Side-chain swaps in a nanobody against a glyoxalase-family protein

The target was a glyoxalase/bleomycin resistance protein/dioxygenase from Pseudomonadota: MQELRFHHVGIPTSEKLPEADHNEKLKLTATGYFDGPYAIEWMNFDDDNPLPDVIKTTPHVAYVVDDLHEALKGKNVILPPQSPAEGVWVAFIQDGRNLIELMQFYRPEQEIWPHPDKFRL

The starting binder was a nanobody of 122 residues: DVQLVESGGGLVQPGGSLRLSCAASGRTSSIGEMGWFRQAPGKEREFIGAIEWRGGYTYYALSEKGRFTISRDNSKNTLYLQMNSLRPEDTAVYYCAAWGEGDYDGAIYYYWGQGTLVTVSS

Predicted starting complex, target first:
């Protein structure tokens, strides 16, 4: 089994997020997990966002894995691998009540997004 | 671009079996994975399973509990779905999909077939 490395918590909301830019291609507005020291991402999904409803209504925990396809083996996959930004693949699984995002980076994360460890206390 | 054509749907009795096919054509060298989804009346489209095209590695939504098997024939660029022990709740339009690895513009680009209807009824 691969080691799971915690990455962020994602929380859906119906609130407008004026501090965040709308992503037209992903059809959502989200804060960055890197916007504060606690690795929390708030997401407001467009009404026509095609993702499964459970993803748009349920908080999720995201983990980084070394090999995404291996990590999906034997899991209840609800969203197969996709790329939300250059250099990263993500997929969603459901483990009972738990909605889990699994992530694999192909580029250094700092080249894609700032990393939360910049907020060390 | 990639075109996908599903076939093999139809009416089948509970407990029966059915094999769906999806033939891929066009720019098939860009395909990283192929898979199956289904959409029952009044429900959202749901993932069934997929195969990593070059490596042949399969993964599934666990709700199928081993009744469904995905396979491929690389020489024909064809994806298969073997469905066994079919139940009335398996009635749906079944869609073939294909997608690449590493979509650098931040969007998911699934190529979709038009779907094939499977009806499980006595």
């Amino acid at each position: 089994m691969q080691e799971l490395r915690f990455h962020h918590v994602g929380i859906p909301t119906s609130e407008k997020l004026p501090e965040a830019d709308h992503n037209e291609k992903l059809k959502l507005t989200a804060t960055g997990y890197f916007d504060g020291p606690y690795a929390i991402e708030w997401m407001n999904f467009d009404d026509d966002n095609p993702l499964p409803d459970v993803i748009k209504t349920t908080p999720h925990v995201a983990y980084v894995v070394d090999d995404l396809h291996e990590a999906l083996k034997g899991k209840n996959v609800i969203l197969p691998p996709q790329s939300p930004a250059e250099g990263v693949w993500v997929a969603f699984i459901q483990d009972g009540r738990n909605l889990i995002e699994l992530m694999q980076f192909y580029r250094p994360e700092q080249e894609i997004w700032p990393h939360p460890d910049k907020f060390r206390l | 671009d990639v075109q996908l054509v599903e076939s093999g749907g139809g009416l089948v009795q509970p407990g029966g079996s059915l094999r769906l096919s999806c033939a891929a054509s066009g720019r098939t060298s860009s395909i990283g994975e192929m898979g199956w989804f289904r959409q029952a009346p009044g429900k959202e489209r749901e993932f069934i399973g997929a195969i990593e095209w070059r490596g042949g590695y399969t993964y599934y939504a666990l709700s199928e509990k081993g009744r469904f098997t995905i396979s491929r024939d690389n020489s024909k660029n064809t994806l298969y779905l073997q469905m066994n022990s079919l139940r009335p709740e398996d009635t749906a339009v079944y869609y073939c999909a294909a997608w690449g690895e590493g979509d650098y513009d931040g969007a998911i680009y699934y190529y979709w077939g038009q779907g094939t209807l499977v009806t499980v009824s006595s």

The site consisted mostly of target loops. The binder's framework and CDR2, its second variable loop, lay along target residues H69 to P81, while CDR3 reached target K25, Q82 and W89. Numbering is sequential along each chain and follows no antibody scheme. All structures and outcomes were computed rather than measured, so every binding effect is a prediction.

The first candidate was Y59→W in CDR2, where the tyrosine rested against target L72, V77, P80 and P81. The model suggested that this swap greatly hindered recognition of the target. No reliable pose emerged. The larger indole may have fitted poorly into this nonpolar patch.

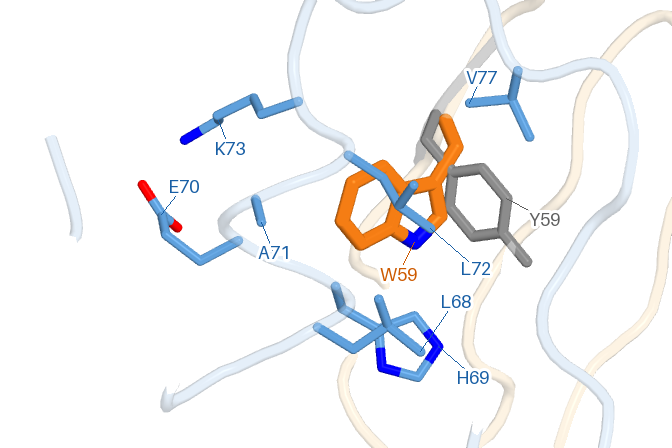
Y59→W laid onto the earlier pose, with the old side chain gray, the new one orange and target residues, including H69, L72 and V77, blue. Only one of the repeated predictions is pictured each time, with dashes for its possible hydrogen bonds; some don't hold up in repeat predictions, and the text doesn't count them.

Y59→R put arginine in place of the same tyrosine, beside the same four target residues. After this swap, predicted affinity was far lower than the starting design's. The binder could not be placed with confidence, perhaps because leucine, valine and proline offer little to compensate a buried charge.

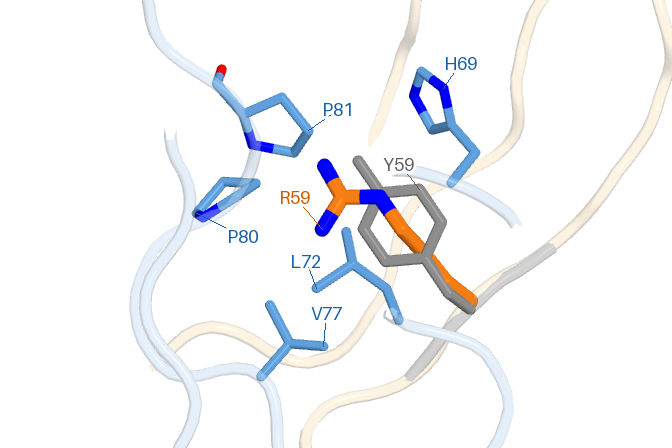
Y59→R laid onto the earlier pose, with target H69, L72, V77, P80 and P81.

Y57→K changed a CDR2 tyrosine that lay against target K73. This candidate was expected to bind about as tightly as the starting design, which was retained. The lysine formed a salt bridge with target E70, but the backbone of binder L62 lost its hydrogen bond to target N76. Gains and losses may have cancelled.

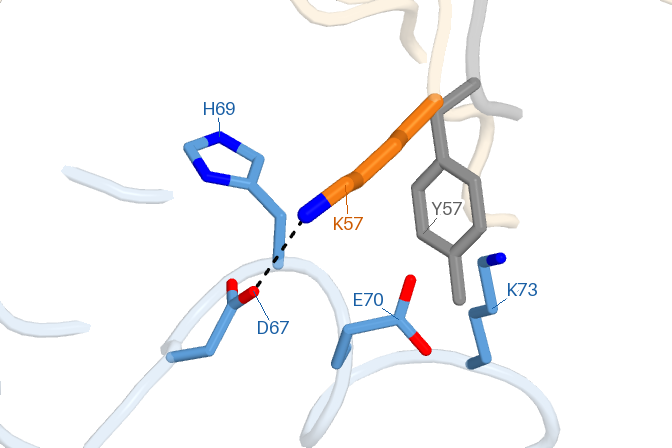
Y57→K with target D67, H69, E70 and K73.

I108→V shortened a CDR3 side chain that touched target Q82. The model indicated that the swap hindered recognition. It gave no dependable pose, so the cause was uncertain, though removing even one carbon can loosen a close fit.

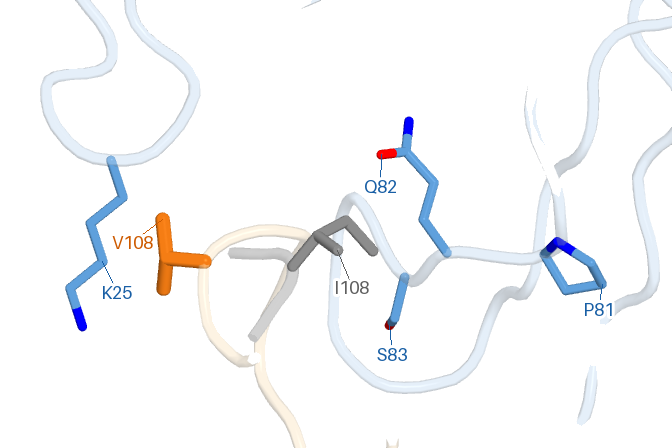
I108→V laid onto the earlier pose, with target K25, P81, Q82 and S83.

A107→S added a hydroxyl to a CDR3 alanine that contacted target K25. Afterward, computed affinity was about the same, and the swap was not kept. Serine still met K25, and binder Y57 gained a hydrogen bond to the backbone of target K73. The two small side chains apparently did much the same job.

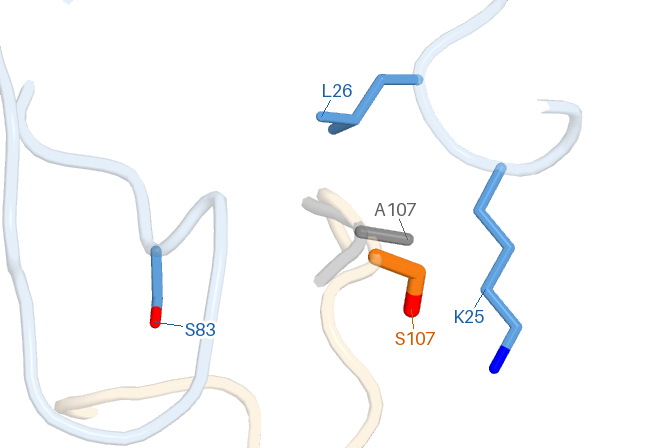
A107→S with target K25, L26 and S83.

G100→A added a methyl group to a CDR3 glycine that only grazed target W89. This candidate was predicted to bind far more loosely than the starting design. No convincing complex was obtained. Glycine allows backbone angles that other residues resist, and the loop may have depended on them.

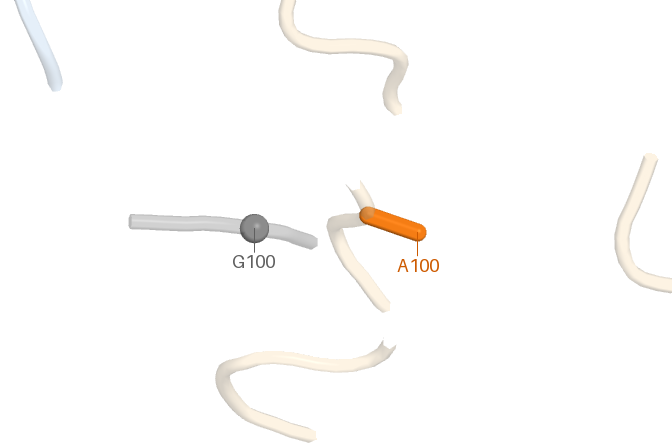
G100→A laid onto the earlier pose, with no target residue near enough to draw.

Y59→M offered a flexible, nonpolar chain where the tyrosine met target L72, V77, P80 and P81. The model suggested that recognition suffered greatly. The pose was uncertain here too. Together with the tryptophan and arginine results, this implied that the site favored a ring of tyrosine's size, and possibly its hydroxyl, over nonpolar bulk alone.

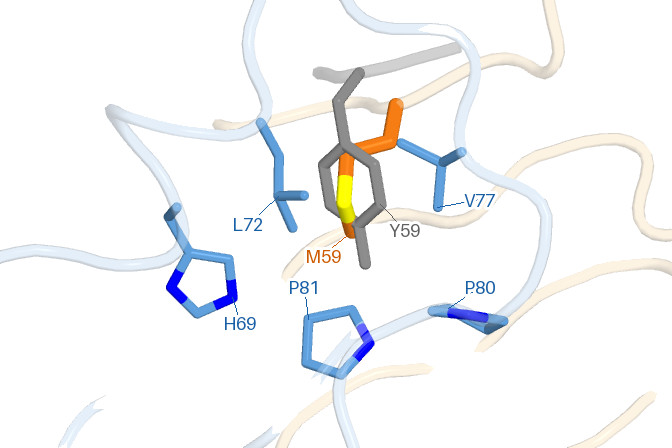
Y59→M with target H69, L72, V77, P80 and P81.

G100→I placed a branched side chain at the glycine that brushed target W89. After the swap, modeled affinity was lower, and the starting design remained the best so far. There was no trustworthy pose to inspect. Since isoleucine cost less than the smaller alanine, lost backbone freedom seemed a likelier shared cause than simple crowding.

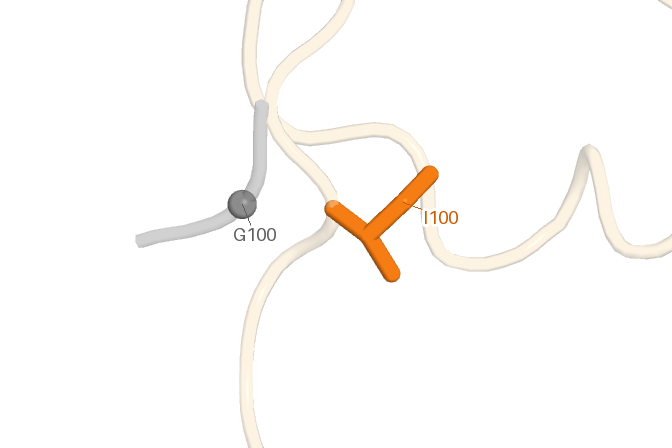
G100→I laid onto the earlier pose, with no target residue within drawing range.

A107→I enlarged the alanine next to target K25. This candidate was predicted to bind more tightly and became the best design so far. The isoleucine contacted target L26, Q82 and P84 instead of K25. It probably reached nonpolar surface that both alanine and serine were too short to cover.

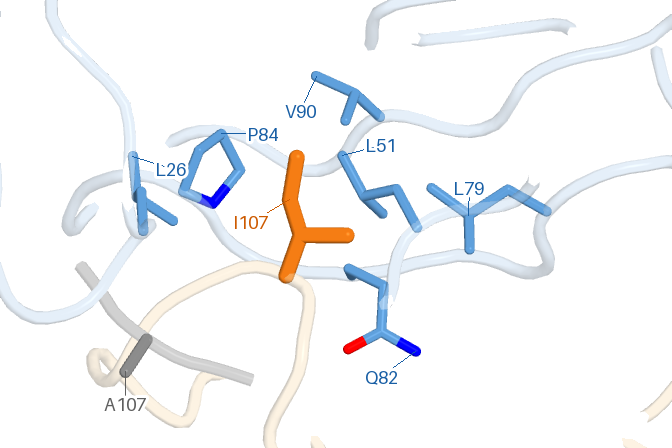
A107→I with the old binder laid onto the new pose, near target residues including L26, Q82 and P84.

With I107 in place, Y109→A trimmed a CDR3 tyrosine that made only glancing contact with target Q82. The model suggested enhanced recognition, and the swap was carried forward. The alanine had no lasting target contact, while target W89 exchanged its contact with binder E101 for one with binder W99. Removing the ring may have let the loop settle and brought the two tryptophans together.

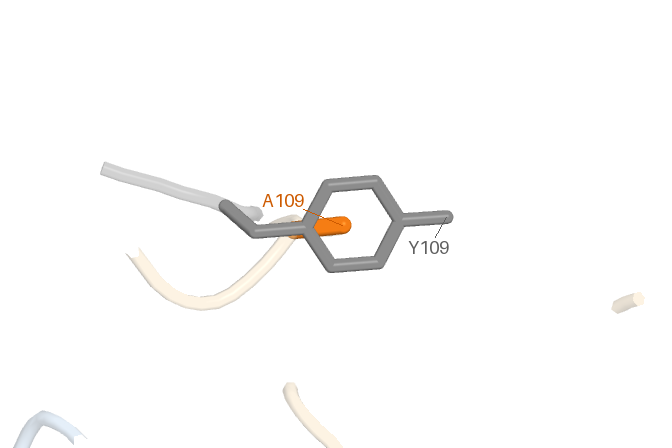
Y109→A, with no target residue close enough to show.

E52→L replaced a CDR2 glutamate that sat against target H69. After this swap, predicted affinity was far lower than for the best design so far. Leucine still touched H69, and binder Y110 gained contacts with target P80 and P81. However, binder Y59 lost contact with target V77, and the backbone hydrogen bonds from binder Y60 and L62 to target V77 and N76 disappeared. A polar partner for the histidine may have helped keep this edge aligned.

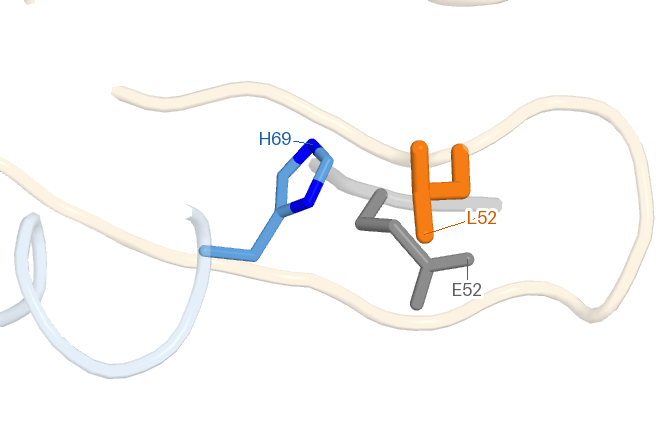
E52→L with target H69.

D103→Y changed a CDR3 aspartate that had no consistent target contact. The candidate was expected to bind more loosely and was set aside. The tyrosine only skimmed target S83, and the backbone hydrogen bond between binder Y60 and target V77 was lost. The ring seemed to add little, though local contacts did not explain that distant loss.

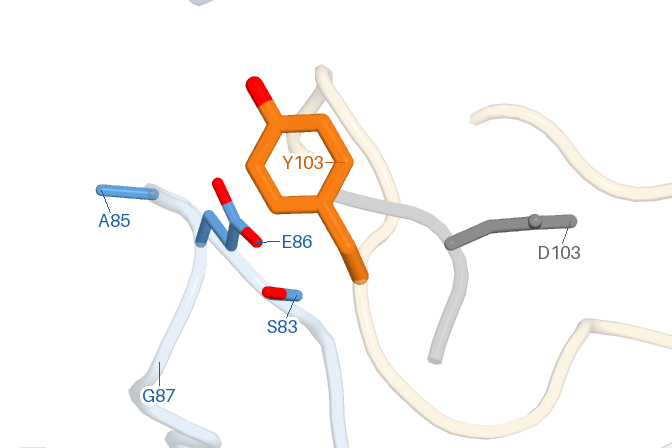
D103→Y with target S83, A85, E86 and G87.

W99→Y put a smaller aromatic group in CDR3, where the tryptophan lay against target P80 and W89. The model indicated that the swap severely hindered recognition. It yielded no reliable arrangement of the complex. Tyrosine was perhaps too small to span both target residues.

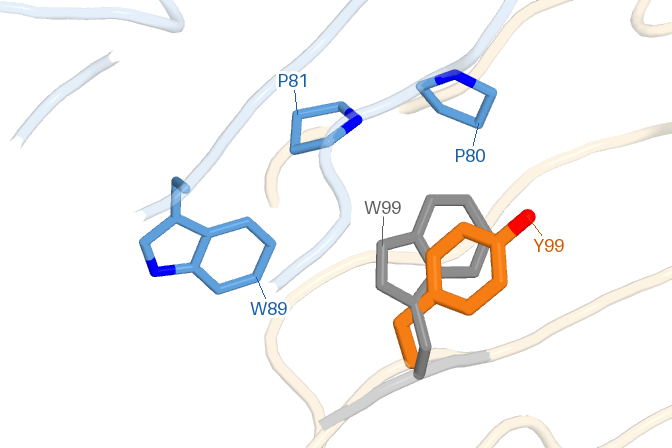
W99→Y laid onto the earlier pose, with target P80, P81 and W89.

Y104→G removed a CDR3 side chain that contacted target S83 and E86. After the swap, computed affinity was higher, and G104 joined I107 and A109 in the best design so far. The glycine held no steady contact, but the binder shifted. Binder E44, I107 and I108 gained contacts with target P52, E86 and P81, respectively, while binder Y59 lost those with target H69, P80 and P81. A more pliable loop may have seated its other residues better.

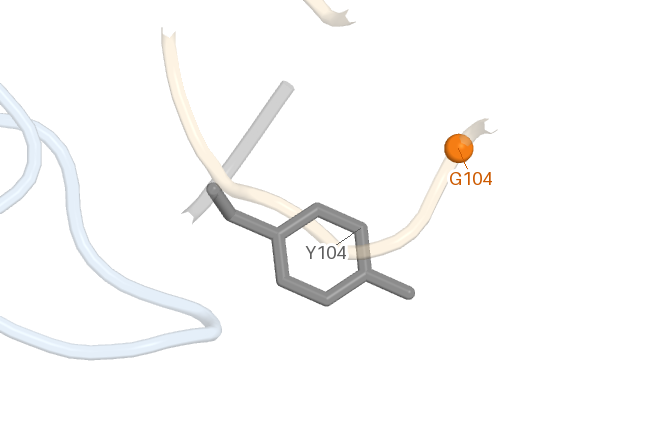
Y104→G with the old binder laid onto the new pose and no target residue near enough to draw.

E33→F changed a CDR1 glutamate that touched target H69 and formed a hydrogen bond with it. This candidate was predicted to bind more tightly, and the swap was kept. The pose moved, with the phenylalanine against target P81 and W89. Binder Y57 went from target K73 to H69, binder Y59 regained target H69 and P81 but left V77, and binder F37 left target P80. Aromatic rings pack well against proline and tryptophan, which probably outweighed the lost hydrogen bond.

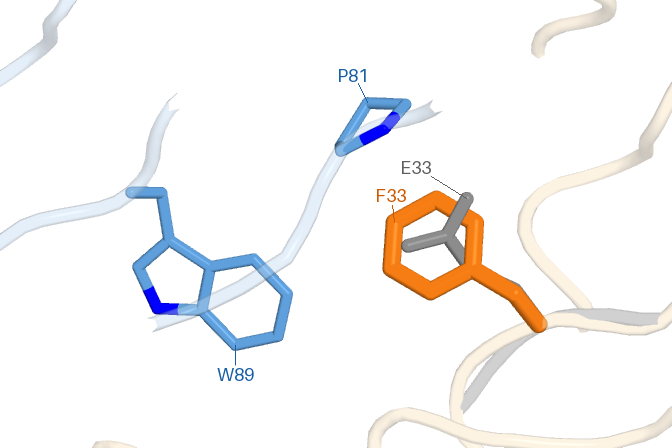
E33→F with the old binder laid onto the new pose, beside target P81 and W89.

The best design overall carried E33→F/Y104→G/A107→I/Y109→A. It had a confidently modeled interface and was predicted to bind far better than the start.

Its sequence was: DVQLVESGGGLVQPGGSLRLSCAASGRTSSIGFMGWFRQAPGKEREFIGAIEWRGGYTYYALSEKGRFTISRDNSKNTLYLQMNSLRPEDTAVYYCAAWGEGDGDGIIAYYWGQGTLVTVSS

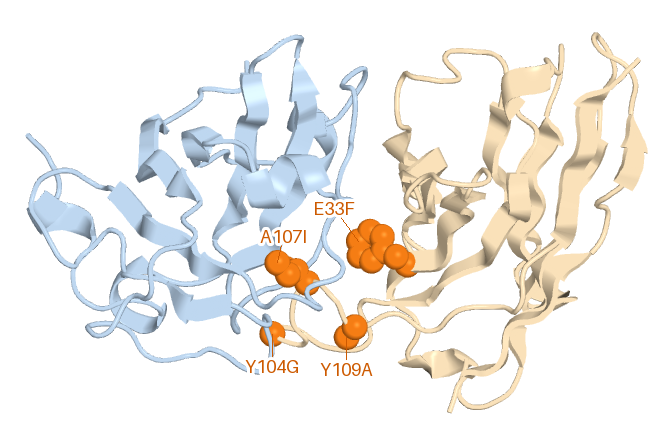
The whole final complex, with the target pale blue, the binder pale orange and the side chains that differ from the start as orange spheres.

Taken together, the predictions favored aromatic side chains around target P80, P81 and W89: phenylalanine at binder position 33, tyrosine at 59 and tryptophan at 99. They also favored isoleucine at binder positions 107 and 108, both of which ended up against target L26 and L51. Glutamate was preferred to leucine at binder position 52, where it formed a hydrogen bond with target H69 in the final complex.

Elsewhere in CDR3, the predictions favored small residues: glycine at 100 and 104, and alanine at 109. In the final model, the backbone of binder residues 104 to 106 formed hydrogen bonds with target S83, while the backbone of binder Y60 and L62 held target V77 and N76. The swaps to avoid, on these predictions, were those that replaced binder Y59, shrank W99 or I108, gave G100 a side chain, made E52 nonpolar or put a bulky ring at D103.